Student: What surface of LIN-7 homolog B does this antibody Fv cover?

The target sequence is: GSSGSSGVVELPKTDEGLGFNIMGGKEQNSPIYISRVIPGGVADRHGGLKRGDQLLSVNGVSVEGEQHEKAVELLKAAQGSVKLVVRSGPSSG

The starting design is: VH: QVQLQESGPGLVKPSQTLSLTCSFSGFSRSSSYYGDGWIRQPSGKGLEWLAHINRRNKKYYNPSLKSRLTISKDTSKNQVSLKITSVTAADTAVYFCARFDIWMVSYDDWGQGTLVTVSS VL: DIQMTQSTSSLSASVGDRVTITCRASQDIEKLLSWYQQKPGKAVKLLIYYALFRPSGVPSRFSGSGSGTDYTLTISSLQQEDFATYFCLQYEELPLTFGQGTKLEIK

Predicted complex (target, then binder):
Amino acid sequence: GSSGSSGVVELPKTDEGLGFNIMGGKEQNSPIYISRVIPGGVADRHGGLKRGDQLLSVNGVSVEGEQHEKAVELLKAAQGSVKLVVRSGPSSG
Amino acid sequence: QVQLQESGPGLVKPSQTLSLTCSFSGFSRSSSYYGDGWIRQPSGKGLEWLAHINRRNKKYYNPSLKSRLTISKDTSKNQVSLKITSVTAADTAVYFCARFDIWMVSYDDWGQGTLVTVSS
Amino acid sequence: DIQMTQSTSSLSASVGDRVTITCRASQDIEKLLSWYQQKPGKAVKLLIYYALFRPSGVPSRFSGSGSGTDYTLTISSLQQEDFATYFCLQYEELPLTFGQGTKLEIK
Repeated sequence: GSSGSSGVVELPKTDEGLGFNIMGGKEQNSPIYISRVIPGGVADRHGGLKRGDQLLSVNGVSVEGEQHEKAVELLKAAQGSVKLVVRSGPSSG
Repeated sequence: QVQLQESGPGLVKPSQTLSLTCSFSGFSRSSSYYGDGWIRQPSGKGLEWLAHINRRNKKYYNPSLKSRLTISKDTSKNQVSLKITSVTAADTAVYFCARFDIWMVSYDDWGQGTLVTVSS
Repeated sequence: DIQMTQSTSSLSASVGDRVTITCRASQDIEKLLSWYQQKPGKAVKLLIYYALFRPSGVPSRFSGSGSGTDYTLTISSLQQEDFATYFCLQYEELPLTFGQGTKLEIK
């Protein structure tokens, strides 16, 4: 449905990193989600990623139902740029 | 196997400059590495954060010591250094270097520490 | 500056015990907190990051919890090698500040 629409965000990996943090995971009984968008960082300047967005995949590899560390491993392994699929969270403000 | 190793003078006289070096060896987590810091621990006391230098060479200092601290890095030698000017007995401590990981939002690797004694 | 308080400076326990160690921040730190283990002459070891998560290689008996100003490290079944000093560090704002540590000793 419309409430679960996915978005694609592609961010360059630079010497300043990607500019966001993640929380959640299977061990927390939670989806993996964007916990912070660092002001002035790459993700913030891009504008497509919001605090509370669920992270669905990293470079085509699903993180749904996965442990937190799986998402960290995929983000660390990405080269050049990273393609994220996200779902808007219930954050309305 | 050893990723971080501190090197320092052991003994420094009051009023002199203390120079410390942290050397990195082994595997580097280049995509997650966003800086290195220095922390000290006086005998029988708590830990005190001193300084941090990030991948973009931006430098951060504990304001309580800011005028006396200089952090720097030498990429060709894979080293990060700290200088503390005008040392006193209060600067006697074990000095640690540590590497910051952005995804863990933490100093995740620390050296074993090196003792520096300030004594005449 | 954000002050981090570990109200217990030392704690006695036996192998097999469940142990909890607490940190309180002087203001909300948004889970930007790590737990560390320190043994004399050894490199400090990260146990828990972002308040909740265990790095690869850290035994599953260690866990973290908390939010806002109150955070807890739990060791579910204490082992001989767990006798050490434990401290927290906040990363919410500069200067970075540590709890004063809790020394865990054999009863």

Tutor: It covers strand residues such as Phe20 and Met23, a helix running past His68 and Lys76, and loops bearing Asp15, Glu16 and Gln28. All structures and effects here are computed by comparing modelled interfaces, and none is measured. HC and LC mark the antibody's heavy and light chains, and unmarked residues are the target's. Numbering is sequential along each chain.

Student: The first mutant changes HC arginine 56 to leucine, with LC tyrosine 50 to histidine, phenylalanine 53 to glutamine and proline 55 to isoleucine. What happens?

Tutor: The predicted effect is strongly negative, with no reliable pose. Originally, HC Arg56 pairs with Glu16, while LC Tyr50 and Phe53 cover Met23. Several contacts are at stake, so no single replacement can be blamed.

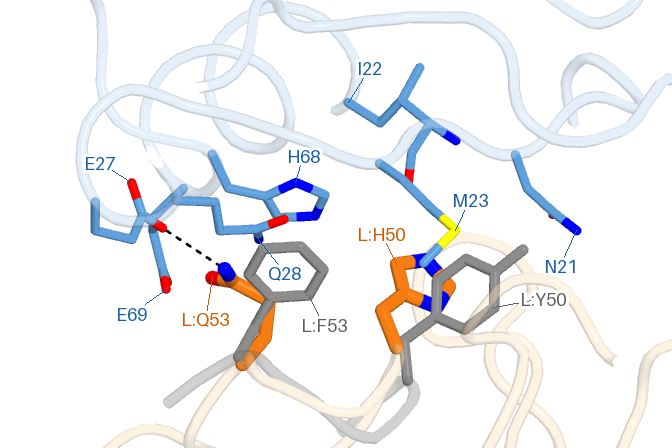
LC phenylalanine 53 to glutamine and tyrosine 50 to histidine near Met23 and Gln28, with old side chains gray, new ones orange and target residues blue. Only one of the repeated predictions is pictured each time, with dashes for its possible hydrogen bonds; the discussion ignores those that don't recur across predictions.

Student: What about HC arginine 56 to asparagine with LC glutamate 30 to glutamine?

Tutor: The predicted effect is negative. The neutral amides give up salt bridges to Glu16 and Arg51, respectively. HC Arg55 gains one with Asp15, apparently too little compensation.

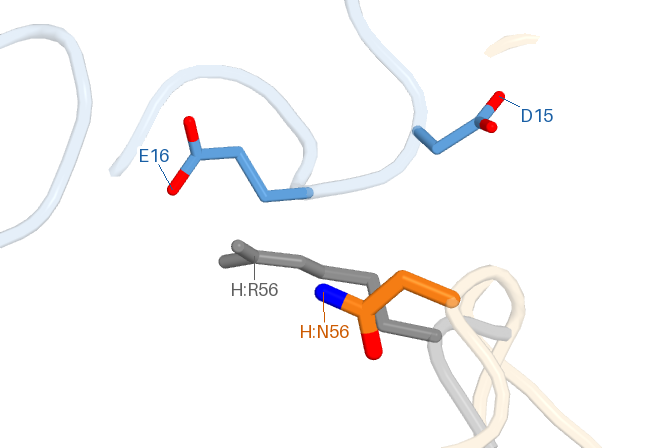
HC arginine 56 to asparagine beside Asp15 and Glu16.

Student: Suppose HC serine 31 goes to threonine, serine 32 to glutamine and arginine 56 to asparagine, with LC tyrosine 49 to leucine?

Tutor: That has a large negative predicted effect, and the binder cannot be placed confidently. The original serines touch Lys76, and LC Tyr49 hydrogen-bonds to Glu69. Disturbing these helix contacts along with the Glu16 salt bridge may be too much.

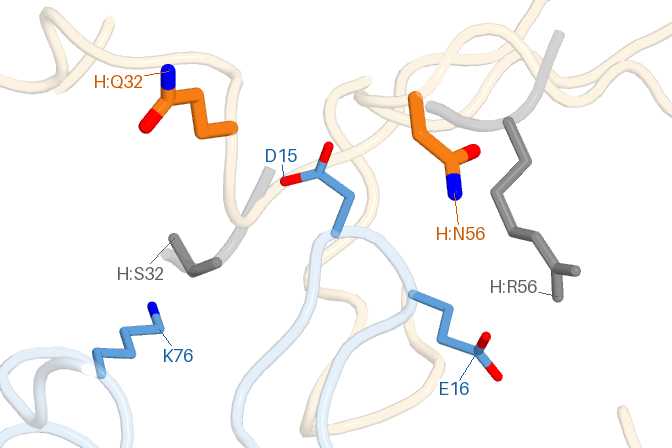
HC arginine 56 to asparagine and serine 32 to glutamine, with Asp15, Glu16 and Lys76.

Student: And HC serine 32 to phenylalanine and tyrosine 34 to phenylalanine, plus LC glutamate 30 to aspartate and leucine 32 to valine?

Tutor: The predicted effect is neutral. HC Phe32 lies against Lys13 and Leu18 instead of Lys76, but HC Phe34 leaves Glu16 and Gly17, and the shorter LC Asp30 loses Arg51. Gains and losses may cancel, and the starting design stays.

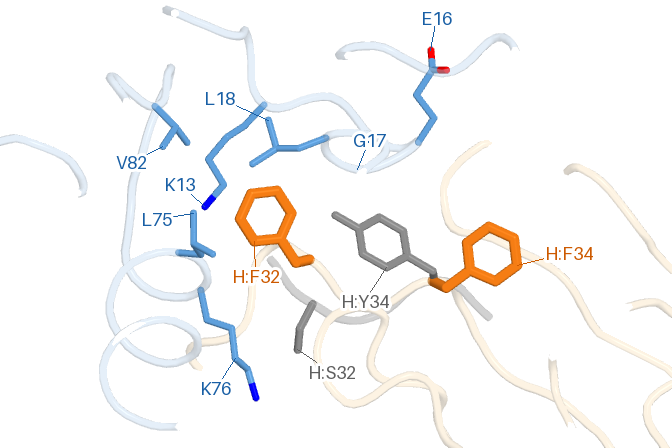
HC serine 32 to phenylalanine and tyrosine 34 to phenylalanine near Lys13, Glu16 and Leu18.

Student: How do LC leucine 32 to tyrosine and phenylalanine 53 to threonine fare?

Tutor: Their predicted effect is sharply negative, leaving no trustworthy pose. The original leucine rests on Arg36, and the phenylalanine, in CDR-L2, spans Met23, Gly24, Gln28 and His68. Threonine is unlikely to cover as much.

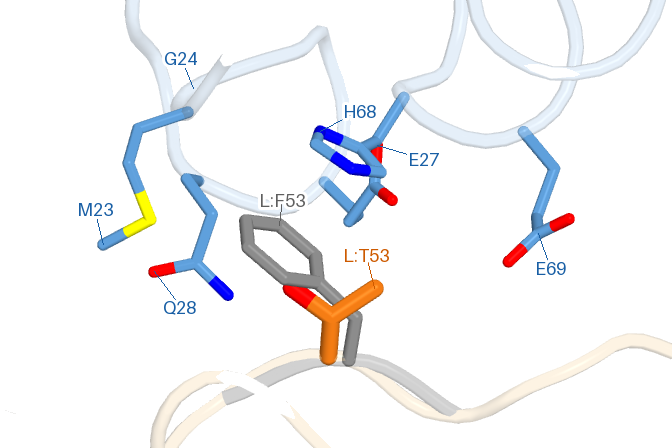
LC phenylalanine 53 to threonine, laid onto the earlier design's pose, near Met23, Gln28 and His68.

Student: What if those same LC replacements come with HC tyrosine 33 to aspartate and arginine 55 to glutamine?

Tutor: Now the predicted effect is positive, making this the best design so far. The pose shifts. HC Asp33 forms a salt bridge with Lys13, where tyrosine has no lasting contact, while HC Gln55 eases away from Asp15. LC Tyr32 hydrogen-bonds to Asn21 and Arg36, and LC Thr53 to Gln28. The HC pair changes the verdict on the LC pair, perhaps by favoring a pose that suits those hydroxyls.

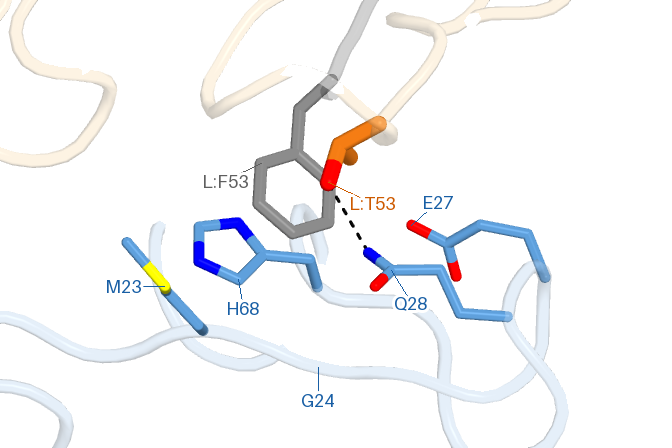
LC phenylalanine 53 to threonine, with Met23, Gln28 and His68.

Student: On that design, what do HC isoleucine 102 to threonine and LC lysine 31 to leucine do?

Tutor: The predicted effect is positive, and both are carried forward. HC residue 102 still only grazes Asn21, and LC residue 31 still rests on Met23. Leucine may suit that nonpolar neighbor better, but the contacts do not explain the gain.

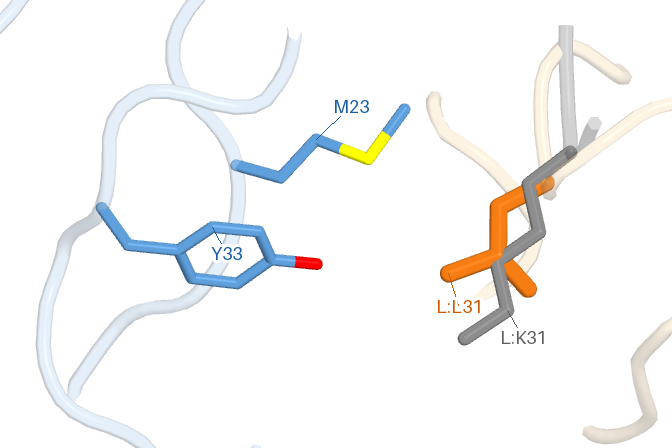
LC lysine 31 to leucine beside Met23 and Tyr33.

Student: What about LC tyrosine 32 to phenylalanine and threonine 53 to glycine?

Tutor: Strongly negative is the predicted effect. Both hydroxyls disappear, along with the hydrogen bonds to Asn21 and Gln28, and LC Glu30 loses its salt bridge to Arg36. These polar links may help hold the shifted pose.

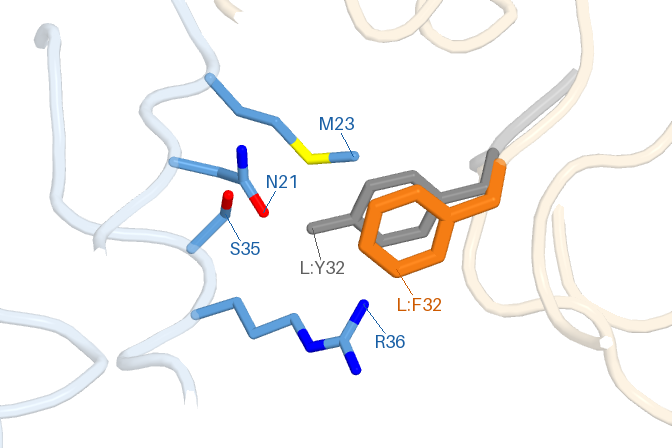
LC tyrosine 32 to phenylalanine, with Asn21, Met23, Ser35 and Arg36.

Student: And LC tyrosine 49 to histidine with tyrosine 50 to glycine?

Tutor: The predicted effect is negligible, and the tyrosines stay. Framework residue LC 49 loses its hydrogen bond to His68, and glycine hardly reaches Met23. The contacts do not explain why this costs so little.

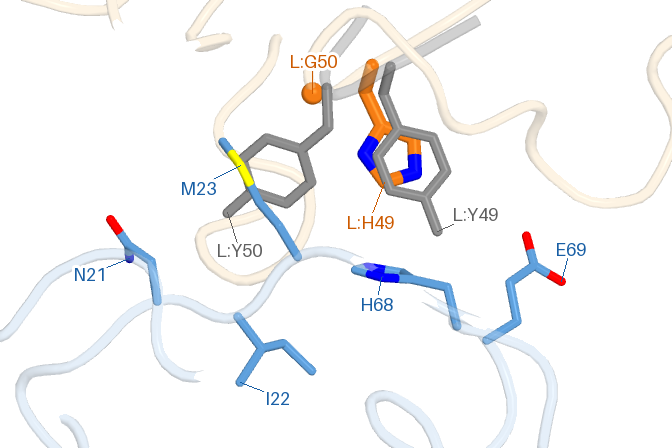
LC tyrosine 50 to glycine and tyrosine 49 to histidine near Met23 and His68.

Student: Take HC serine 32 to leucine and valine 105 to alanine, with LC threonine 53 to aspartate and serine 56 to phenylalanine.

Tutor: The predicted effect is heavily negative, and no dependable pose emerges. In the best design so far, LC Thr53 bonds to Gln28 and LC Ser56 to Glu69. Aspartate might be repelled by nearby Glu27, and phenylalanine lacks serine's hydroxyl, but the cause is uncertain.

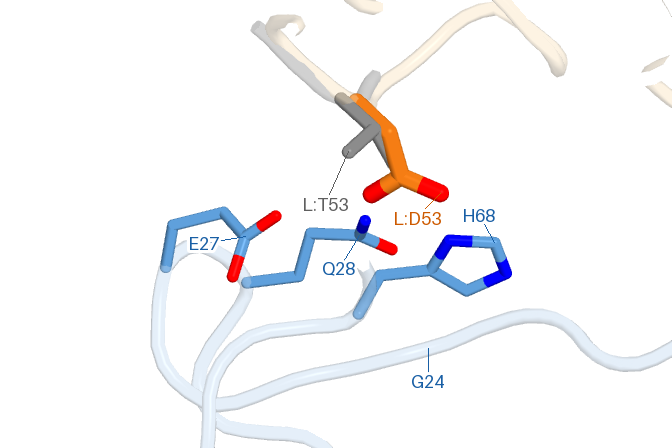
LC threonine 53 to aspartate, laid onto the earlier design's pose, near Glu27 and Gln28.

Student: How about HC aspartate 33 to glutamate, with LC tyrosine 32 to glutamine, tyrosine 50 to glutamine and serine 56 to histidine?

Tutor: This mutant's predicted effect is negative. The Lys13 salt bridge survives, and LC Gln50 gains a bond to the Ile22 backbone. However, LC Gln32 loses the tyrosine's hold on Asn21, Met23 and Arg36, and LC His56 keeps only the backbone bond to Glu69. Those losses probably dominate.

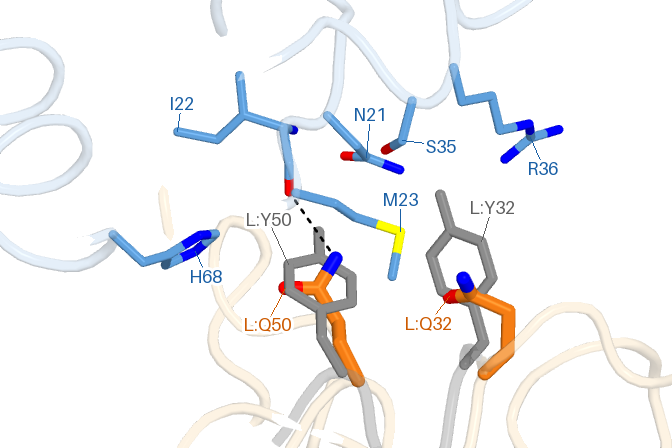
LC tyrosine 50 to glutamine and tyrosine 32 to glutamine, with Asn21, Ile22, Met23 and Arg36.

Student: What happens with HC glutamine 55 to arginine and LC arginine 54 to leucine?

Tutor: A large negative effect is predicted, without a credible pose. HC Gln55 bonds to the Glu16 backbone in the best design so far, whereas LC Arg54 has no stable target contact. Restoring HC Arg55 may disfavor the shifted pose, though the LC replacement could matter indirectly.

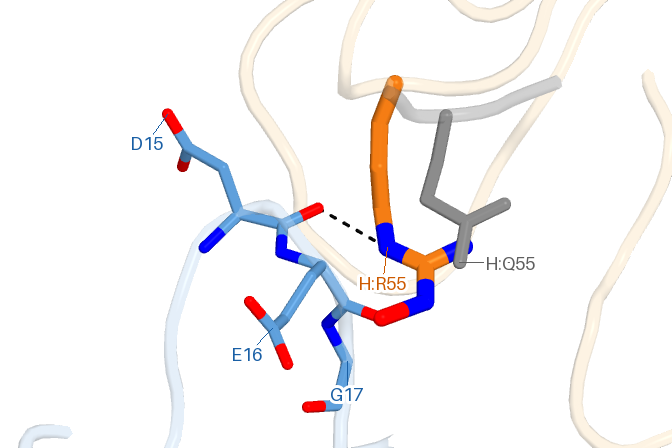
HC glutamine 55 to arginine near Asp15, Glu16 and Gly17.

Student: And, all in the LC, tyrosine 32 to arginine, tyrosine 50 to threonine, threonine 53 to asparagine and proline 55 to threonine?

Tutor: The predicted effect comes out negative. LC Asn53 preserves the Gln28 bond and LC Thr50 still touches Met23, but LC Arg32 makes no lasting contact. LC Glu30 and Glu92 both lose Arg36, possibly because the new positive charge competes for them.

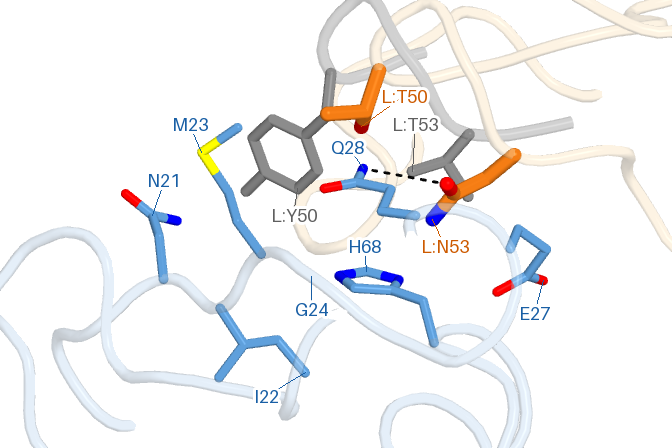
LC threonine 53 to asparagine and tyrosine 50 to threonine, with Met23, Gln28 and His68.

Student: What about LC leucine 31 to phenylalanine and serine 56 to asparagine?

Tutor: Here the predicted effect is negative. The phenylalanine still meets Met23, and the asparagine keeps the bonds to Glu69 while adding some packing. Nothing in these contacts accounts for the decline.

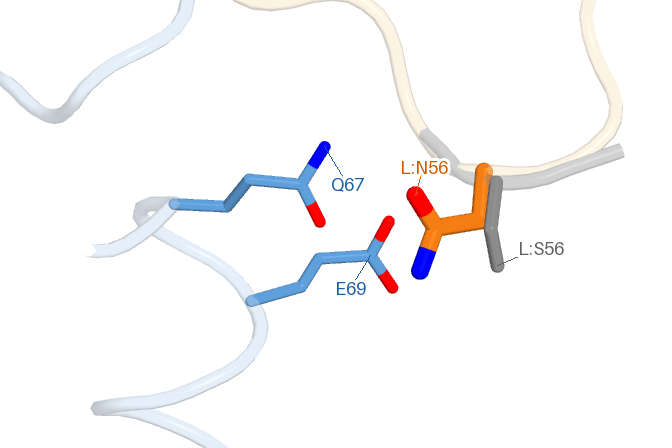
LC serine 56 to asparagine beside Gln67 and Glu69.

Student: Suppose HC methionine 104 goes to phenylalanine and LC tyrosine 91 to methionine?

Tutor: The predicted effect is positive, giving a new best design so far. HC Phe104, in CDR-H3, settles against Glu69 and Val72, where methionine has no persistent contact. Covering this helix surface with a rigid ring plausibly helps. LC residue 91 stays clear of the target, but may contribute indirectly, as LC Tyr32 gains packing on Asn21.

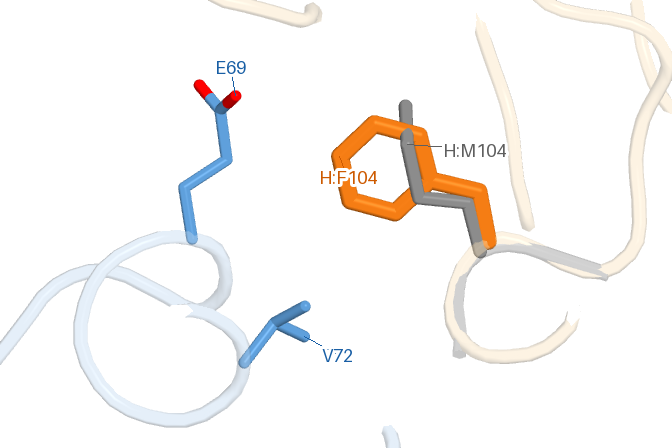
HC methionine 104 to phenylalanine beside Glu69 and Val72.

Student: What do LC tyrosine 49 to arginine and serine 56 to arginine do?

Tutor: Their predicted effect is strongly negative. Both arginines pair with Glu69, and LC Arg56 also with Glu73, but the His68 hydrogen bond goes and LC Glu30 loses Arg36. Exposed salt bridges may not repay the cost of crowding two long, charged side chains together.

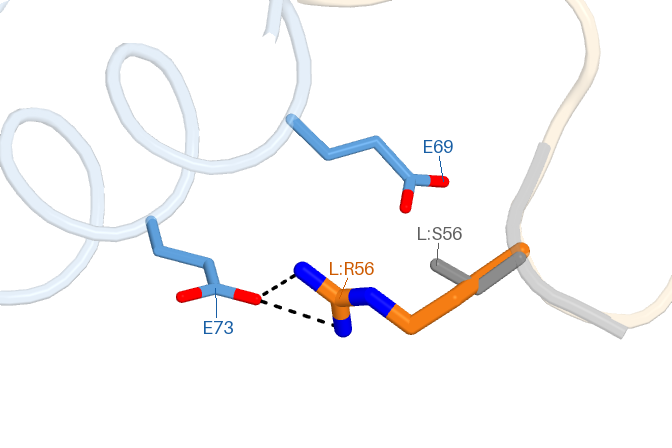
LC serine 56 to arginine, with Glu69 and Glu73.

Student: And LC serine 56 to proline with glutamate 92 to threonine?

Tutor: A negative effect is predicted. Proline has neither a hydroxyl nor a backbone NH, so its position loses the bonds to Glu69. LC Thr92 gives up the Arg36 salt bridge, and LC Glu30 loses its own. Either site could explain the result.

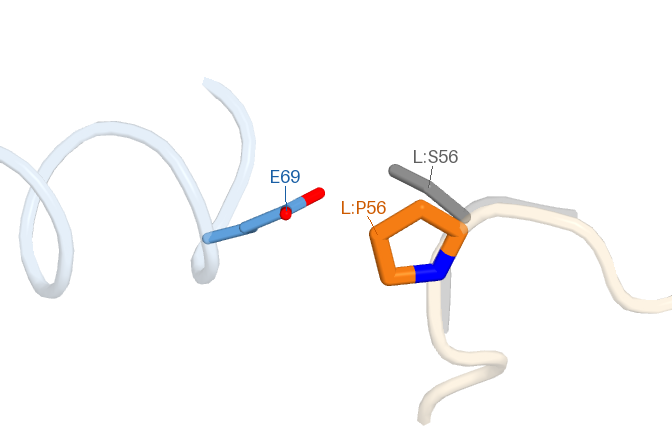
LC serine 56 to proline beside Glu69.

Student: Which design comes out best overall?

Tutor: The mutant that introduces HC Phe104 and LC Met91, also carrying HC Asp33, Gln55 and Thr102 and LC Leu31, Tyr32 and Thr53. Its modelled interface is confident, and its predicted effect relative to the start is strongly positive.

Its sequence is: VH: QVQLQESGPGLVKPSQTLSLTCSFSGFSRSSSDYGDGWIRQPSGKGLEWLAHINQRNKKYYNPSLKSRLTISKDTSKNQVSLKITSVTAADTAVYFCARFDTWFVSYDDWGQGTLVTVSS VL: DIQMTQSTSSLSASVGDRVTITCRASQDIELYLSWYQQKPGKAVKLLIYYALTRPSGVPSRFSGSGSGTDYTLTISSLQQEDFATYFCLQMEELPLTFGQGTKLEIK

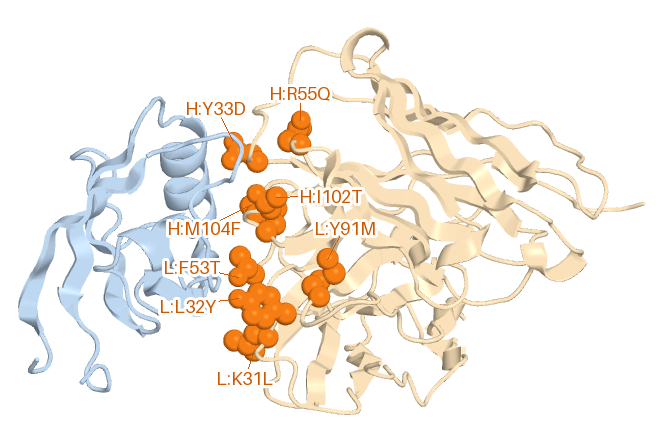
The final complex, with the target pale blue, the binder pale orange and side chains that differ from the start as orange spheres.

Student: So what does this target want from a binder?

Tutor: The predictions favor an aromatic center surrounded by matched charges, though these replacements all come in groups, so individual roles are inferred. HC Trp103, never varied, covers Leu18, Phe20, Val72 and Leu75, with HC Phe104 alongside on the helix. Acidic HC Asp33 and Asp101 meet Lys13 and Lys76, LC Glu30 and Glu92 meet Arg36, and basic HC Arg56 faces Asp15 and Glu16.

They also favor tyrosine at LC 32, leucine at LC 31 against Met23, and small hydroxyl side chains at LC 53 and 56 for Gln28 and Glu69. LC Tyr32 and Thr53 are favored only in the company of HC Asp33 and Gln55. The predictions argue against neutralizing the charge pairs, stripping those hydroxyls or crowding arginines around Glu69.